User: The target is an autophagy-related protein from the ciliate Euplotes crassus, possibly a single domain of it, and the binder is a nanobody.

Target sequence: MHSYKNQNPSFEKRRKDCAKVLEKFPDKVPVVCEIKEDSDLPSMEKNMFLLPTAMTAAEFNYIIRKRMKLDETKCLYIFVKSKYLLKADSVMAEVYALRKDLDGYLYVTIAEESTTGSQIC

Starting nanobody: EVQLVESGGGQVETGGSLRLSCQASGSTSSIRFMAWFRQRPGKEREFVATIVSAEGTTTYGSSVKGRFTISRDNAKSTVYLQMNSLKPEDTAVYYCYAGSAPSDSWGQGTQVTVSS

In silico complex, binder last:
Amino acid sequence: MHSYKNQNPSFEKRRKDCAKVLEKFPDKVPVVCEIKEDSDLPSMEKNMFLLPTAMTAAEFNYIIRKRMKLDETKCLYIFVKSKYLLKADSVMAEVYALRKDLDGYLYVTIAEESTTGSQIC
Amino acid sequence: EVQLVESGGGQVETGGSLRLSCQASGSTSSIRFMAWFRQRPGKEREFVATIVSAEGTTTYGSSVKGRFTISRDNAKSTVYLQMNSLKPEDTAVYYCYAGSAPSDSWGQGTQVTVSS
């Protein structure tokens, strides 16, 4: 696994970096997007996103799909804390307020299939 | 640091209206957005509405869209939630939230009870 925290092990540095991002971009939420282990999804060159607070999970899914160059027939699922599937109408401000990490980033995991049966396509 | 105080909660009949207020104090210039969440009995805290400080853009949870309106008064550092056409399912503790840099803040909550 090539998780952001493994590549950036200092909590204090991550917290300070995130705080600077939040100050510079007051209308955005900082999201780290990681591909689930064992996934066949293509890699992304950049996995850090600055998303408008009003953006929905459906809109975020669209952005991820474009960045991965996935065709429209493939489904993509977004999880928070490797467990909670985001519903299509969830708003990023909501998700951030409830699920952000202590370092200030919102960590999400993406996969091509869901064990809960919900889909954002 | 930001402190939030909610007010305006109470008891109301189905179909009625209430207006909640949330007054922010402290480092209010650091607030990036304000939001309302609620916690219904036996449920997790859920999103109700948000307003972005810079542009005033608003977004609503699907269960309240069309019935609730979030607004702000920057001169008073206050955000409001106008709740119309209230249903028993809206019974909850309502919490104000401020997304601030470097940290966020929650209010203590105000109870709204909608009787049938």
């Amino acid at each position: 696994m090539h998780s952001y925290k493994n590549q950036n092990p200092s909590f204090e540095k991550r917290r300070k970096d995130c705080a600077k991002v939040l100050e510079k971009f007051p209308d955005k939420v900082p999201v780290v997007c990681e591909i689930k282990e064992d996934s066949d999804l293509p890699s992304m060159e950049k996995n850090m996103f600055l998303l408008p607070t009003a953006m929905t999970a459906a809109e975020f899914n669209y952005i991820i799909r474009k960045r991965m160059k996935l065709d429209e027939t493939k489904c993509l699922y977004i999880f928070v804390k490797s467990k909670y599937l985001l519903k299509a109408d969830s708003v990023m401000a909501e998700v951030y307020a409830l699920r952000k990490d202590l370092d200030g980033y919102l960590y999400v995991t993406i996969a091509e299939e869901s064990t809960t049966g919900s889909q954002i396509c | 640091e930001v402190q939030l105080v909610e007010s305006g909660g109470g008891q109301v009949e189905t179909g009625g209206s209430l207006r909640l207020s949330c007054q922010a104090s402290g480092s209010t210039s650091s607030i990036r957005f304000m939001a309302w969440f609620r916690q219904r009995p036996g449920k997790e805290r859920e999103f109700v509405a948000t307003i972005v400080s810079a542009e005033g853009t608003t977004t609503y949870g699907s269960s309240v869209k069309g019935r609730f309106t979030i607004s702000r008064d920057n001169a008073k550092s206050t955000v409001y939630l106008q709740m119309n056409s209230l249903k028993p399912e809206d019974t909850a503790v309502y919490y104000c939230y401020a997304g601030s840099a470097p940290s966020d803040s929650w209010g203590q909550g105000t109870q709204v009870t909608v009787s049938s």

What does the site look like?

Expert: It includes two helical stretches of the target, one carrying A19, L22 and E23, the other A93, E94 and Y96 through K100 at its end. Loop residues P26, D27, T53, A54 and V91 and strand residues K28 and V29 also contribute. Numbering runs sequentially along each chain, with no antibody scheme. All structures and binding outcomes here are computed, with no experiment behind them.

User: Each step mutates the template, meaning the best nanobody so far. Does F33W, in CDR1, weaken binding?

Expert: No, predicted binding looks unaffected. Phenylalanine rests against target T53 and A93, and tryptophan meets the same residues. The larger ring seems to fit without finding a new partner. The starting design remains the template.

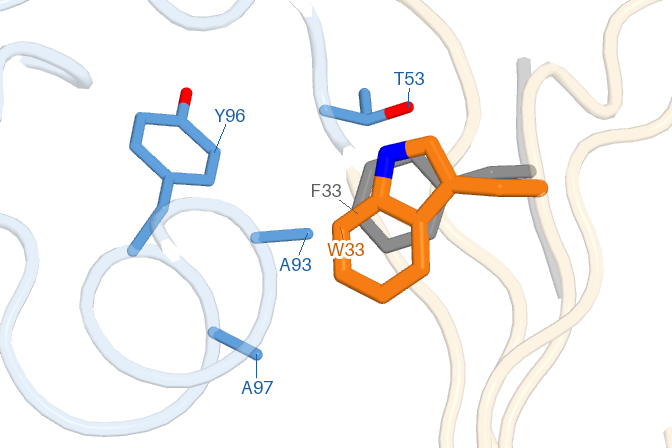
F33W beside target T53, A93, Y96 and A97, with the old side chain gray, the new one orange and target residues blue. Throughout, dashed lines are the polar contacts of just the one model drawn; the text goes by what most predictions agree on, which may be fewer bonds.

User: Say what P102R, in CDR3, does to the interaction with the target.

Expert: Nothing notable; the modelled interaction holds. Proline only grazes target A19 and L22, while arginine lies against A19 and forms a salt bridge with E23. Binder R45 loses its contact with target L98, which may offset that gain. The template is unchanged.

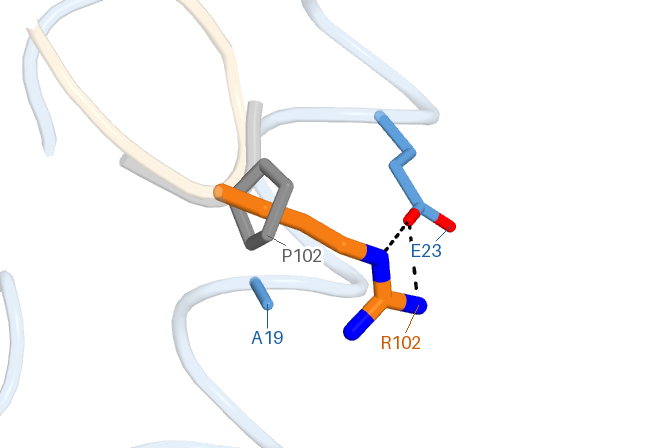
P102R with target A19 and E23.

User: Would R32L in CDR1, T59I in CDR2 and Y97L in CDR3 together hurt the binder's grip?

Expert: Yes, they are predicted to weaken it greatly. In the template, binder R32 lies against target L22 and P26 and hydrogen-bonds to the backbone of P26 and K28. Binder T59 brushes target A54 and V91, and binder Y97 covers target A97. Leucine cannot make arginine's side-chain hydrogen bonds, but the variant has no reliable pose and no single mutation can be blamed. All are dropped.

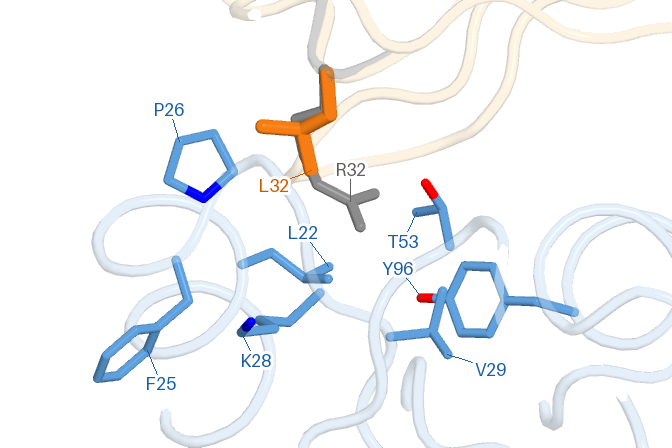
R32L, laid onto the earlier design's pose, near target L22, P26 and K28.

User: Does binding get worse or better with F33Y?

Expert: Worse, by prediction, so it is not kept. The packing against target T53 and A93 gives way to an uncertain placement of the binder. Since the bulkier tryptophan is tolerated, size is an unlikely cause; tyrosine's hydroxyl may end up buried without a partner.

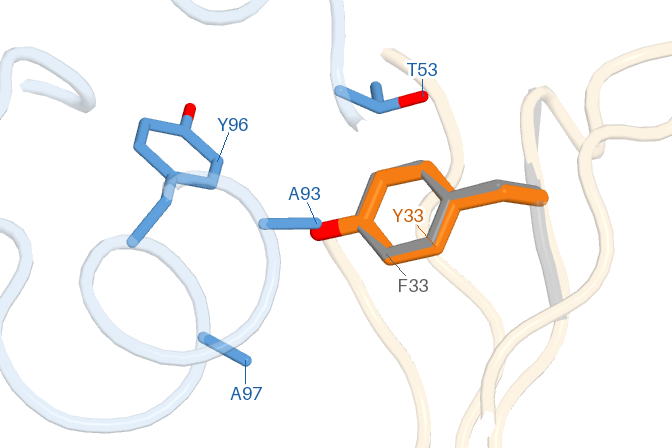
F33Y near target T53, A93, Y96 and A97.

User: True or false: Y97V would cost the binder some of its binding.

Expert: True, a great deal is predicted to be lost. The binder's tyrosine lies on target A97, and with valine no dependable pose emerges. A short, branched side chain probably cannot cover that small alanine as a long, flat ring does. Tyrosine stays.

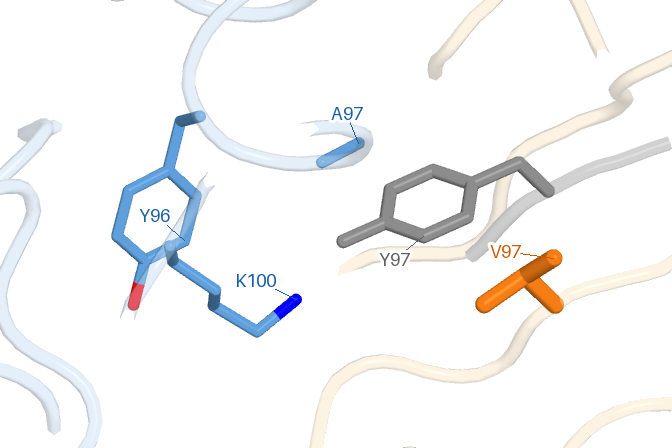
Y97V facing target Y96, A97 and K100.

User: What do F33Y, T59W and the CDR3 mutation A101Y do to the strength of the complex?

Expert: They weaken the modelled complex sharply and are discarded. Binder F33 ordinarily contacts target T53 and A93, binder T59 skims target A54 and V91, and binder A101 meets target L22 and E23. The variant finds no convincing pose. F33Y is already unfavorable alone, and the other two large rings may add crowding.

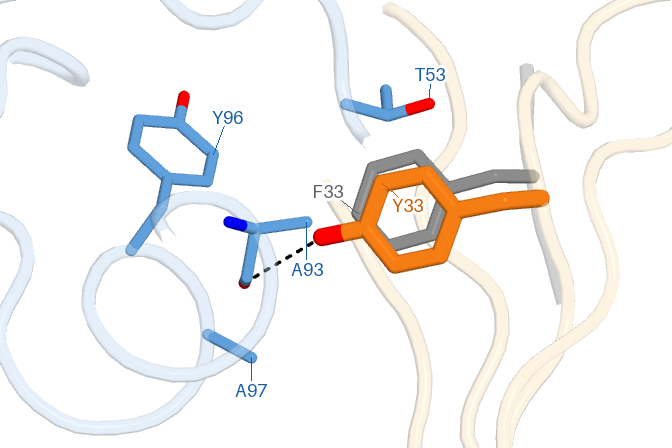
F33Y among target T53, A93, Y96 and A97.

User: Does combining E55K in CDR2 with G99L and A101I in CDR3 weaken binding?

Expert: No, it strengthens predicted binding, and this variant becomes the template. Binder E55 sits near target D27, like charge against like, and lysine turns that into a salt bridge. Binder G99 has no lasting contact, whereas leucine packs against target Y96. Isoleucine keeps alanine's partners, target L22 and E23, with more nonpolar surface.

Elsewhere, binder A54 gains target P26 and binder R45 leaves target L98. Binder R32 trades packing on target L22 and a bond to the K28 backbone for a bond to the L22 backbone. Charge pairing and added packing plausibly both help, but their shares cannot be separated.

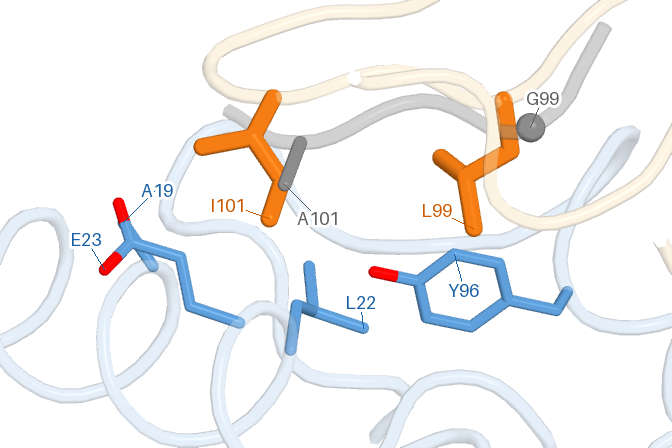
A101I and G99L with target A19, L22, E23 and Y96.

User: Say what F33W does to the interaction on this template.

Expert: It tightens the predicted interaction and is carried forward. Tryptophan keeps target T53 and A93 and now reaches Y96 too. The backbone of binder F47 gains a hydrogen bond to target E94, while the bond from binder R32 to target L22 and the contact of binder A54 with target P26 disappear. Binder L99 also touches target Y96, so the two side chains may form a hydrophobic cluster unavailable in the first step.

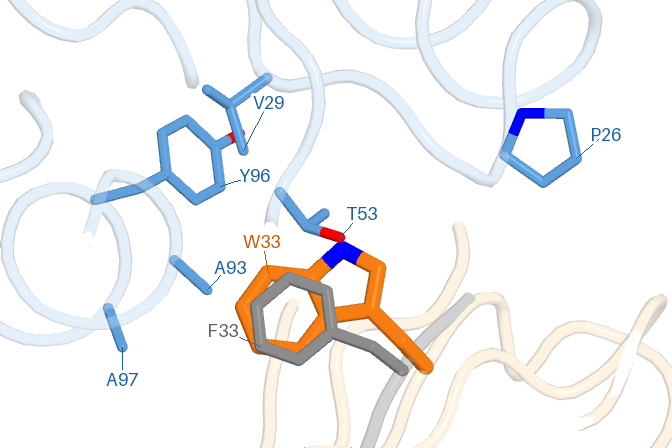
F33W surrounded by target V29, T53, A93 and Y96.

User: Would V52R in CDR2 with D104T in CDR3 hurt the grip?

Expert: Yes, the expected loss is large, and neither is kept. Binder V52 rests on target D27, and binder D104 forms a salt bridge with target K100. Threonine removes that charge pairing, and arginine may be too long for valine's space, despite the acid nearby. With no trustworthy pose, either could be responsible.

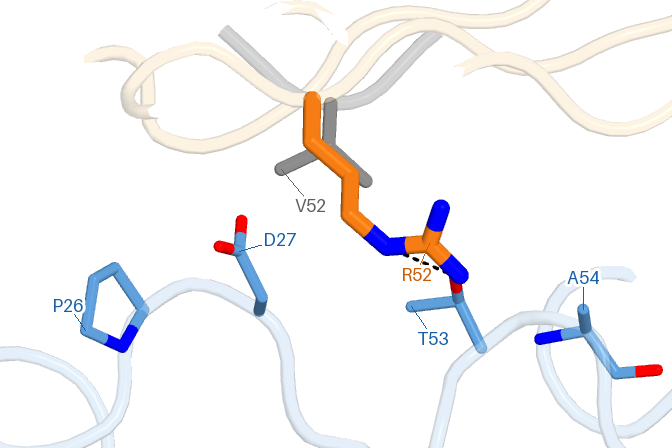
V52R near target P26, D27, T53 and A54.

User: Does binding get worse or better with P102R now?

Expert: Better, the prediction says, and R102 joins the template. Proline here just brushes target R15, whereas arginine packs against target A19, although binder I101 loses target L22. The earlier salt bridge with target E23 does not appear. Arginine's long aliphatic stem may help cover the helix, but the contacts do not explain why it pays off only now.

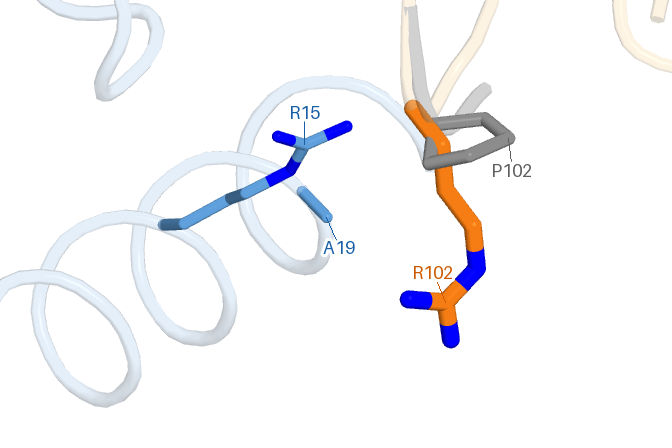
P102R beside target R15 and A19.

User: True or false: W33L with D104S would cost some binding.

Expert: True, predicted binding falls steeply, and the pair is rejected. Binder W33 spans target T53, A93 and Y96, while binder D104 both packs and pairs with target K100. Leucine offers less surface and serine has no charge. Both could matter, and the variant gives no settled pose to distinguish them.

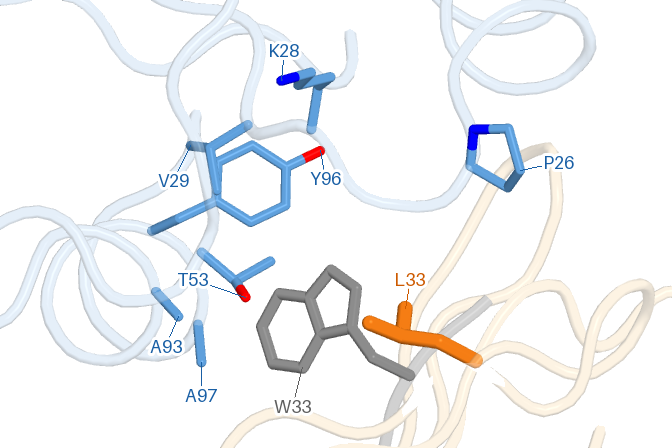
W33L near target V29, T53, A93 and Y96.

User: What do L99I, I101L and D104L, all in CDR3, do to the strength of the complex?

Expert: They weaken it severely in the model, so the template stands. Binder L99 contacts target Y96, binder I101 contacts target A19 and E23, and binder D104 pairs with target K100. The variant cannot be placed with confidence. Losing the acid is a suspect again, though exchanging leucine and isoleucine also moves a branch point and may spoil the fit.

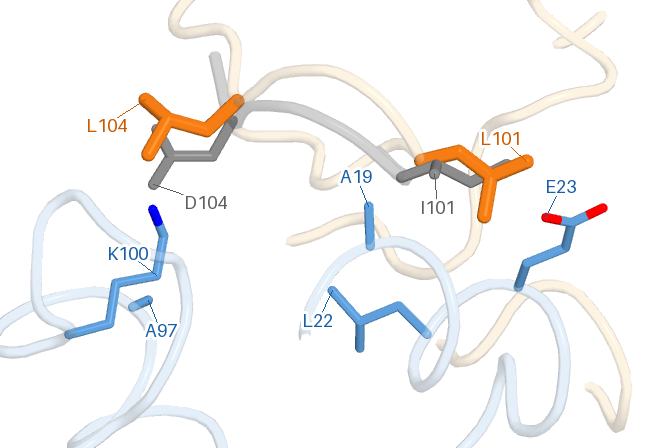
I101L and D104L with target A19, L22, E23, A97 and K100.

User: Does Y97S weaken binding?

Expert: Yes, by a wide predicted margin, and it is dropped. In this template the tyrosine covers target A97 and also hydrogen-bonds to target K100. Serine makes no lasting contact. Binder L99 picks up target A97, but binder F47 loses its bond to target E94 and binder D104 its packing on target K100. A hydroxyl seems of little use without the ring's reach.

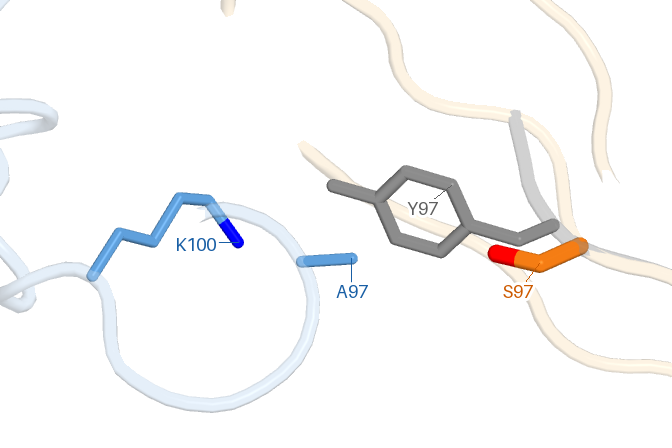
Y97S opposite target A97 and K100.

User: Say what R32E with Y97F does to the interaction.

Expert: The modelled interaction loosens drastically, and neither mutation is retained. Binder R32 currently lies on target P26 and bonds to the backbone of target E23. Glutamate cannot donate that bond and brings negative charge near target E23 and D27. Phenylalanine keeps a ring for target A97 but lacks the hydroxyl for target K100. No credible pose results, and the cost of each mutation alone is unknown.

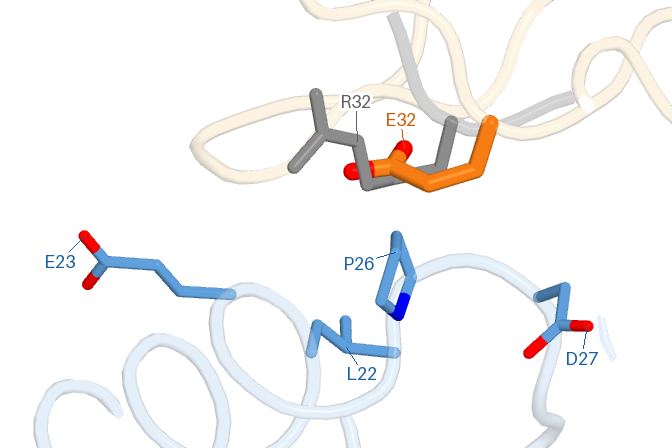
R32E near target L22, E23, P26 and D27.

User: Would L99I with its CDR3 neighbor S100V hurt the grip?

Expert: Yes, the predicted grip is much weaker, so both are set aside. Isoleucine still packs against target Y96, and valine, like serine, only skims target L22. Binder F47 loses its backbone bond to target E94, but the contacts hardly explain so large a drop. Adjacent beta-branched residues might strain the loop.

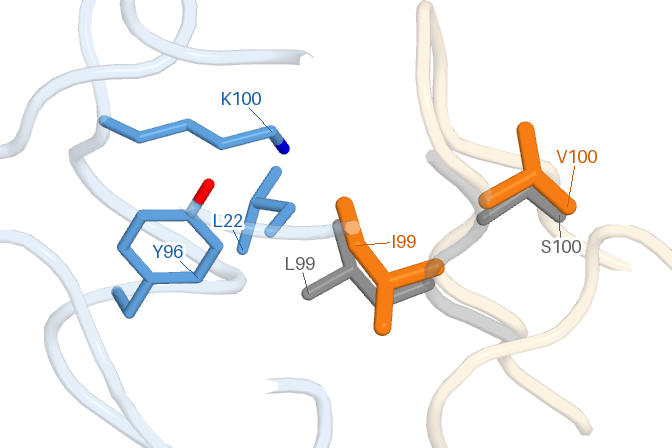
L99I and S100V with target L22, Y96 and K100.

User: Does binding get worse or better with Y97D?

Expert: Far worse, most likely, as the model yields no reliable pose. Tyrosine, with its contacts to target A97 and K100, stays. An acid might seem to suit the target's lysine, but aspartate is short and would put a charge against nonpolar target A97. As with valine and serine, the missing ring is the probable problem.

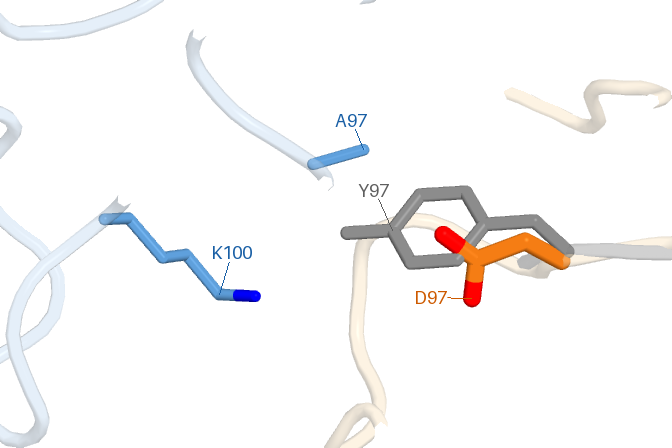
Y97D, laid onto the earlier design's pose, beside target A97 and K100.

User: True or false: S53I with T57S, both in CDR2, would cost some binding.

Expert: False; predicted binding improves, and both enter the template. Neither binder position holds a steady contact with the target before or after, so contacts do not account for the gain. The pair may influence the shape of the loop carrying binder V52 and K55, but that is conjecture.

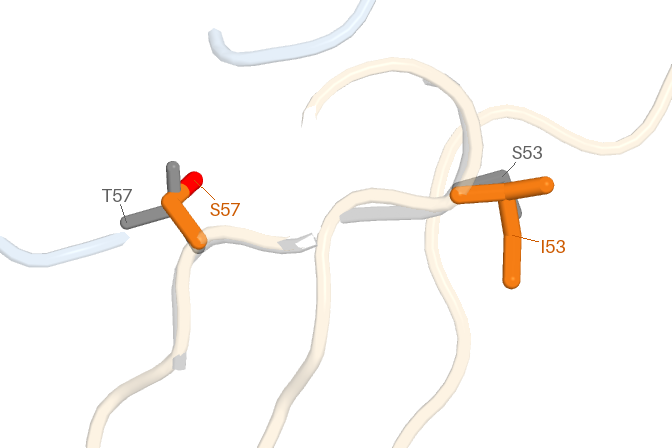
S53I and T57S, with no target residue close enough to be drawn.

User: What does T59H do to the strength of the complex?

Expert: Nothing notable in the prediction, so threonine stays. It now packs against target A54 and V91, and histidine does likewise, while binder Y97 loses its hydrogen bond to target K100. This spot appears to accept a modest ring without rewarding it.

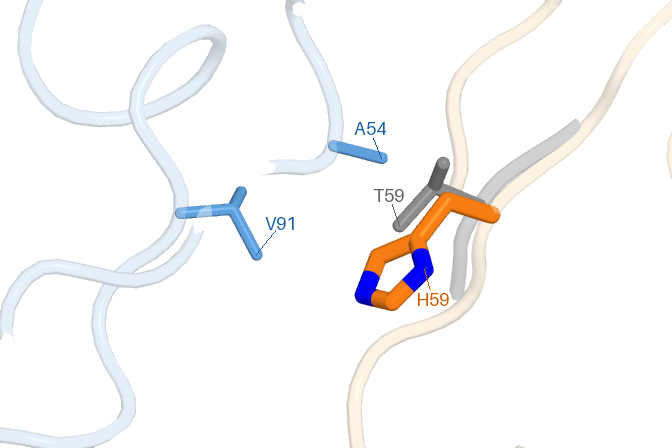
T59H against target A54 and V91.

User: Does combining V52I, Y97L and L99I weaken binding?

Expert: Yes, predicted binding drops heavily, and the template is kept. Binder I52 adds target T53 to valine's contact with target D27. However, binder L97 only grazes target A97 and has no bond to K100, and binder I99 loses leucine's hold on target L22 and Y96. Binder D104 also stops packing on target K100. The CDR3 losses probably dominate, though none is isolated here.

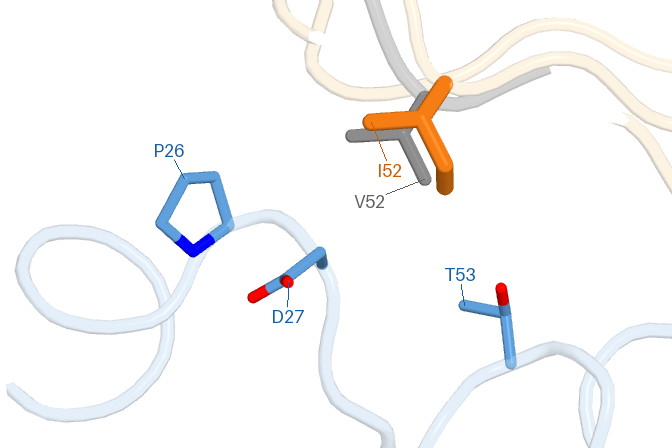
V52I with target P26, D27 and T53.

User: Which design comes out best overall?

Expert: The template carrying F33W, S53I, E55K, T57S, G99L, A101I and P102R. Its predicted binding is far better than the starting design's, and its interface is modelled with confidence.

Final nanobody: EVQLVESGGGQVETGGSLRLSCQASGSTSSIRWMAWFRQRPGKEREFVATIVIAKGSTTYGSSVKGRFTISRDNAKSTVYLQMNSLKPEDTAVYYCYALSIRSDSWGQGTQVTVSS

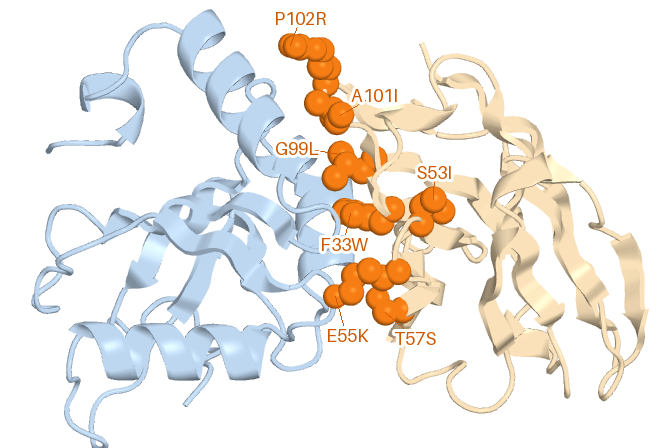
The whole final complex, with the target pale blue, the binder pale orange and side chains that differ from the start as orange spheres.

User: What does this target want from a binder?

Expert: The predictions favor a nonpolar and aromatic center. Binder W33 covers target V29, T53, A93 and Y96, binder L99 meets target L22 and Y96, and binder Y97 covers target A97 while bonding to K100. Along the target's other helix and adjoining loop, binder I101 packs on A19 and E23, R102 on A19, and R32 on L22 and P26. The binder's framework residues F37, F47 and W106, never varied, between them cover target V91, E94, A97 and L98.

Around that center, the favored design pairs opposite charges: binder K55 with target D27, binder D104 with target K100, and binder E44 with target R99. It also carries binder I53 and S57, for reasons that remain unclear.

The clearest things to avoid in the binder are small replacements for Y97 and tyrosine at position 33. Replacing R32 or D104, or putting isoleucine at 99, also fares badly in the predictions, though always alongside other mutations. Context matters too: W33 and R102 look neutral on the starting nanobody and are favored only after other positions change.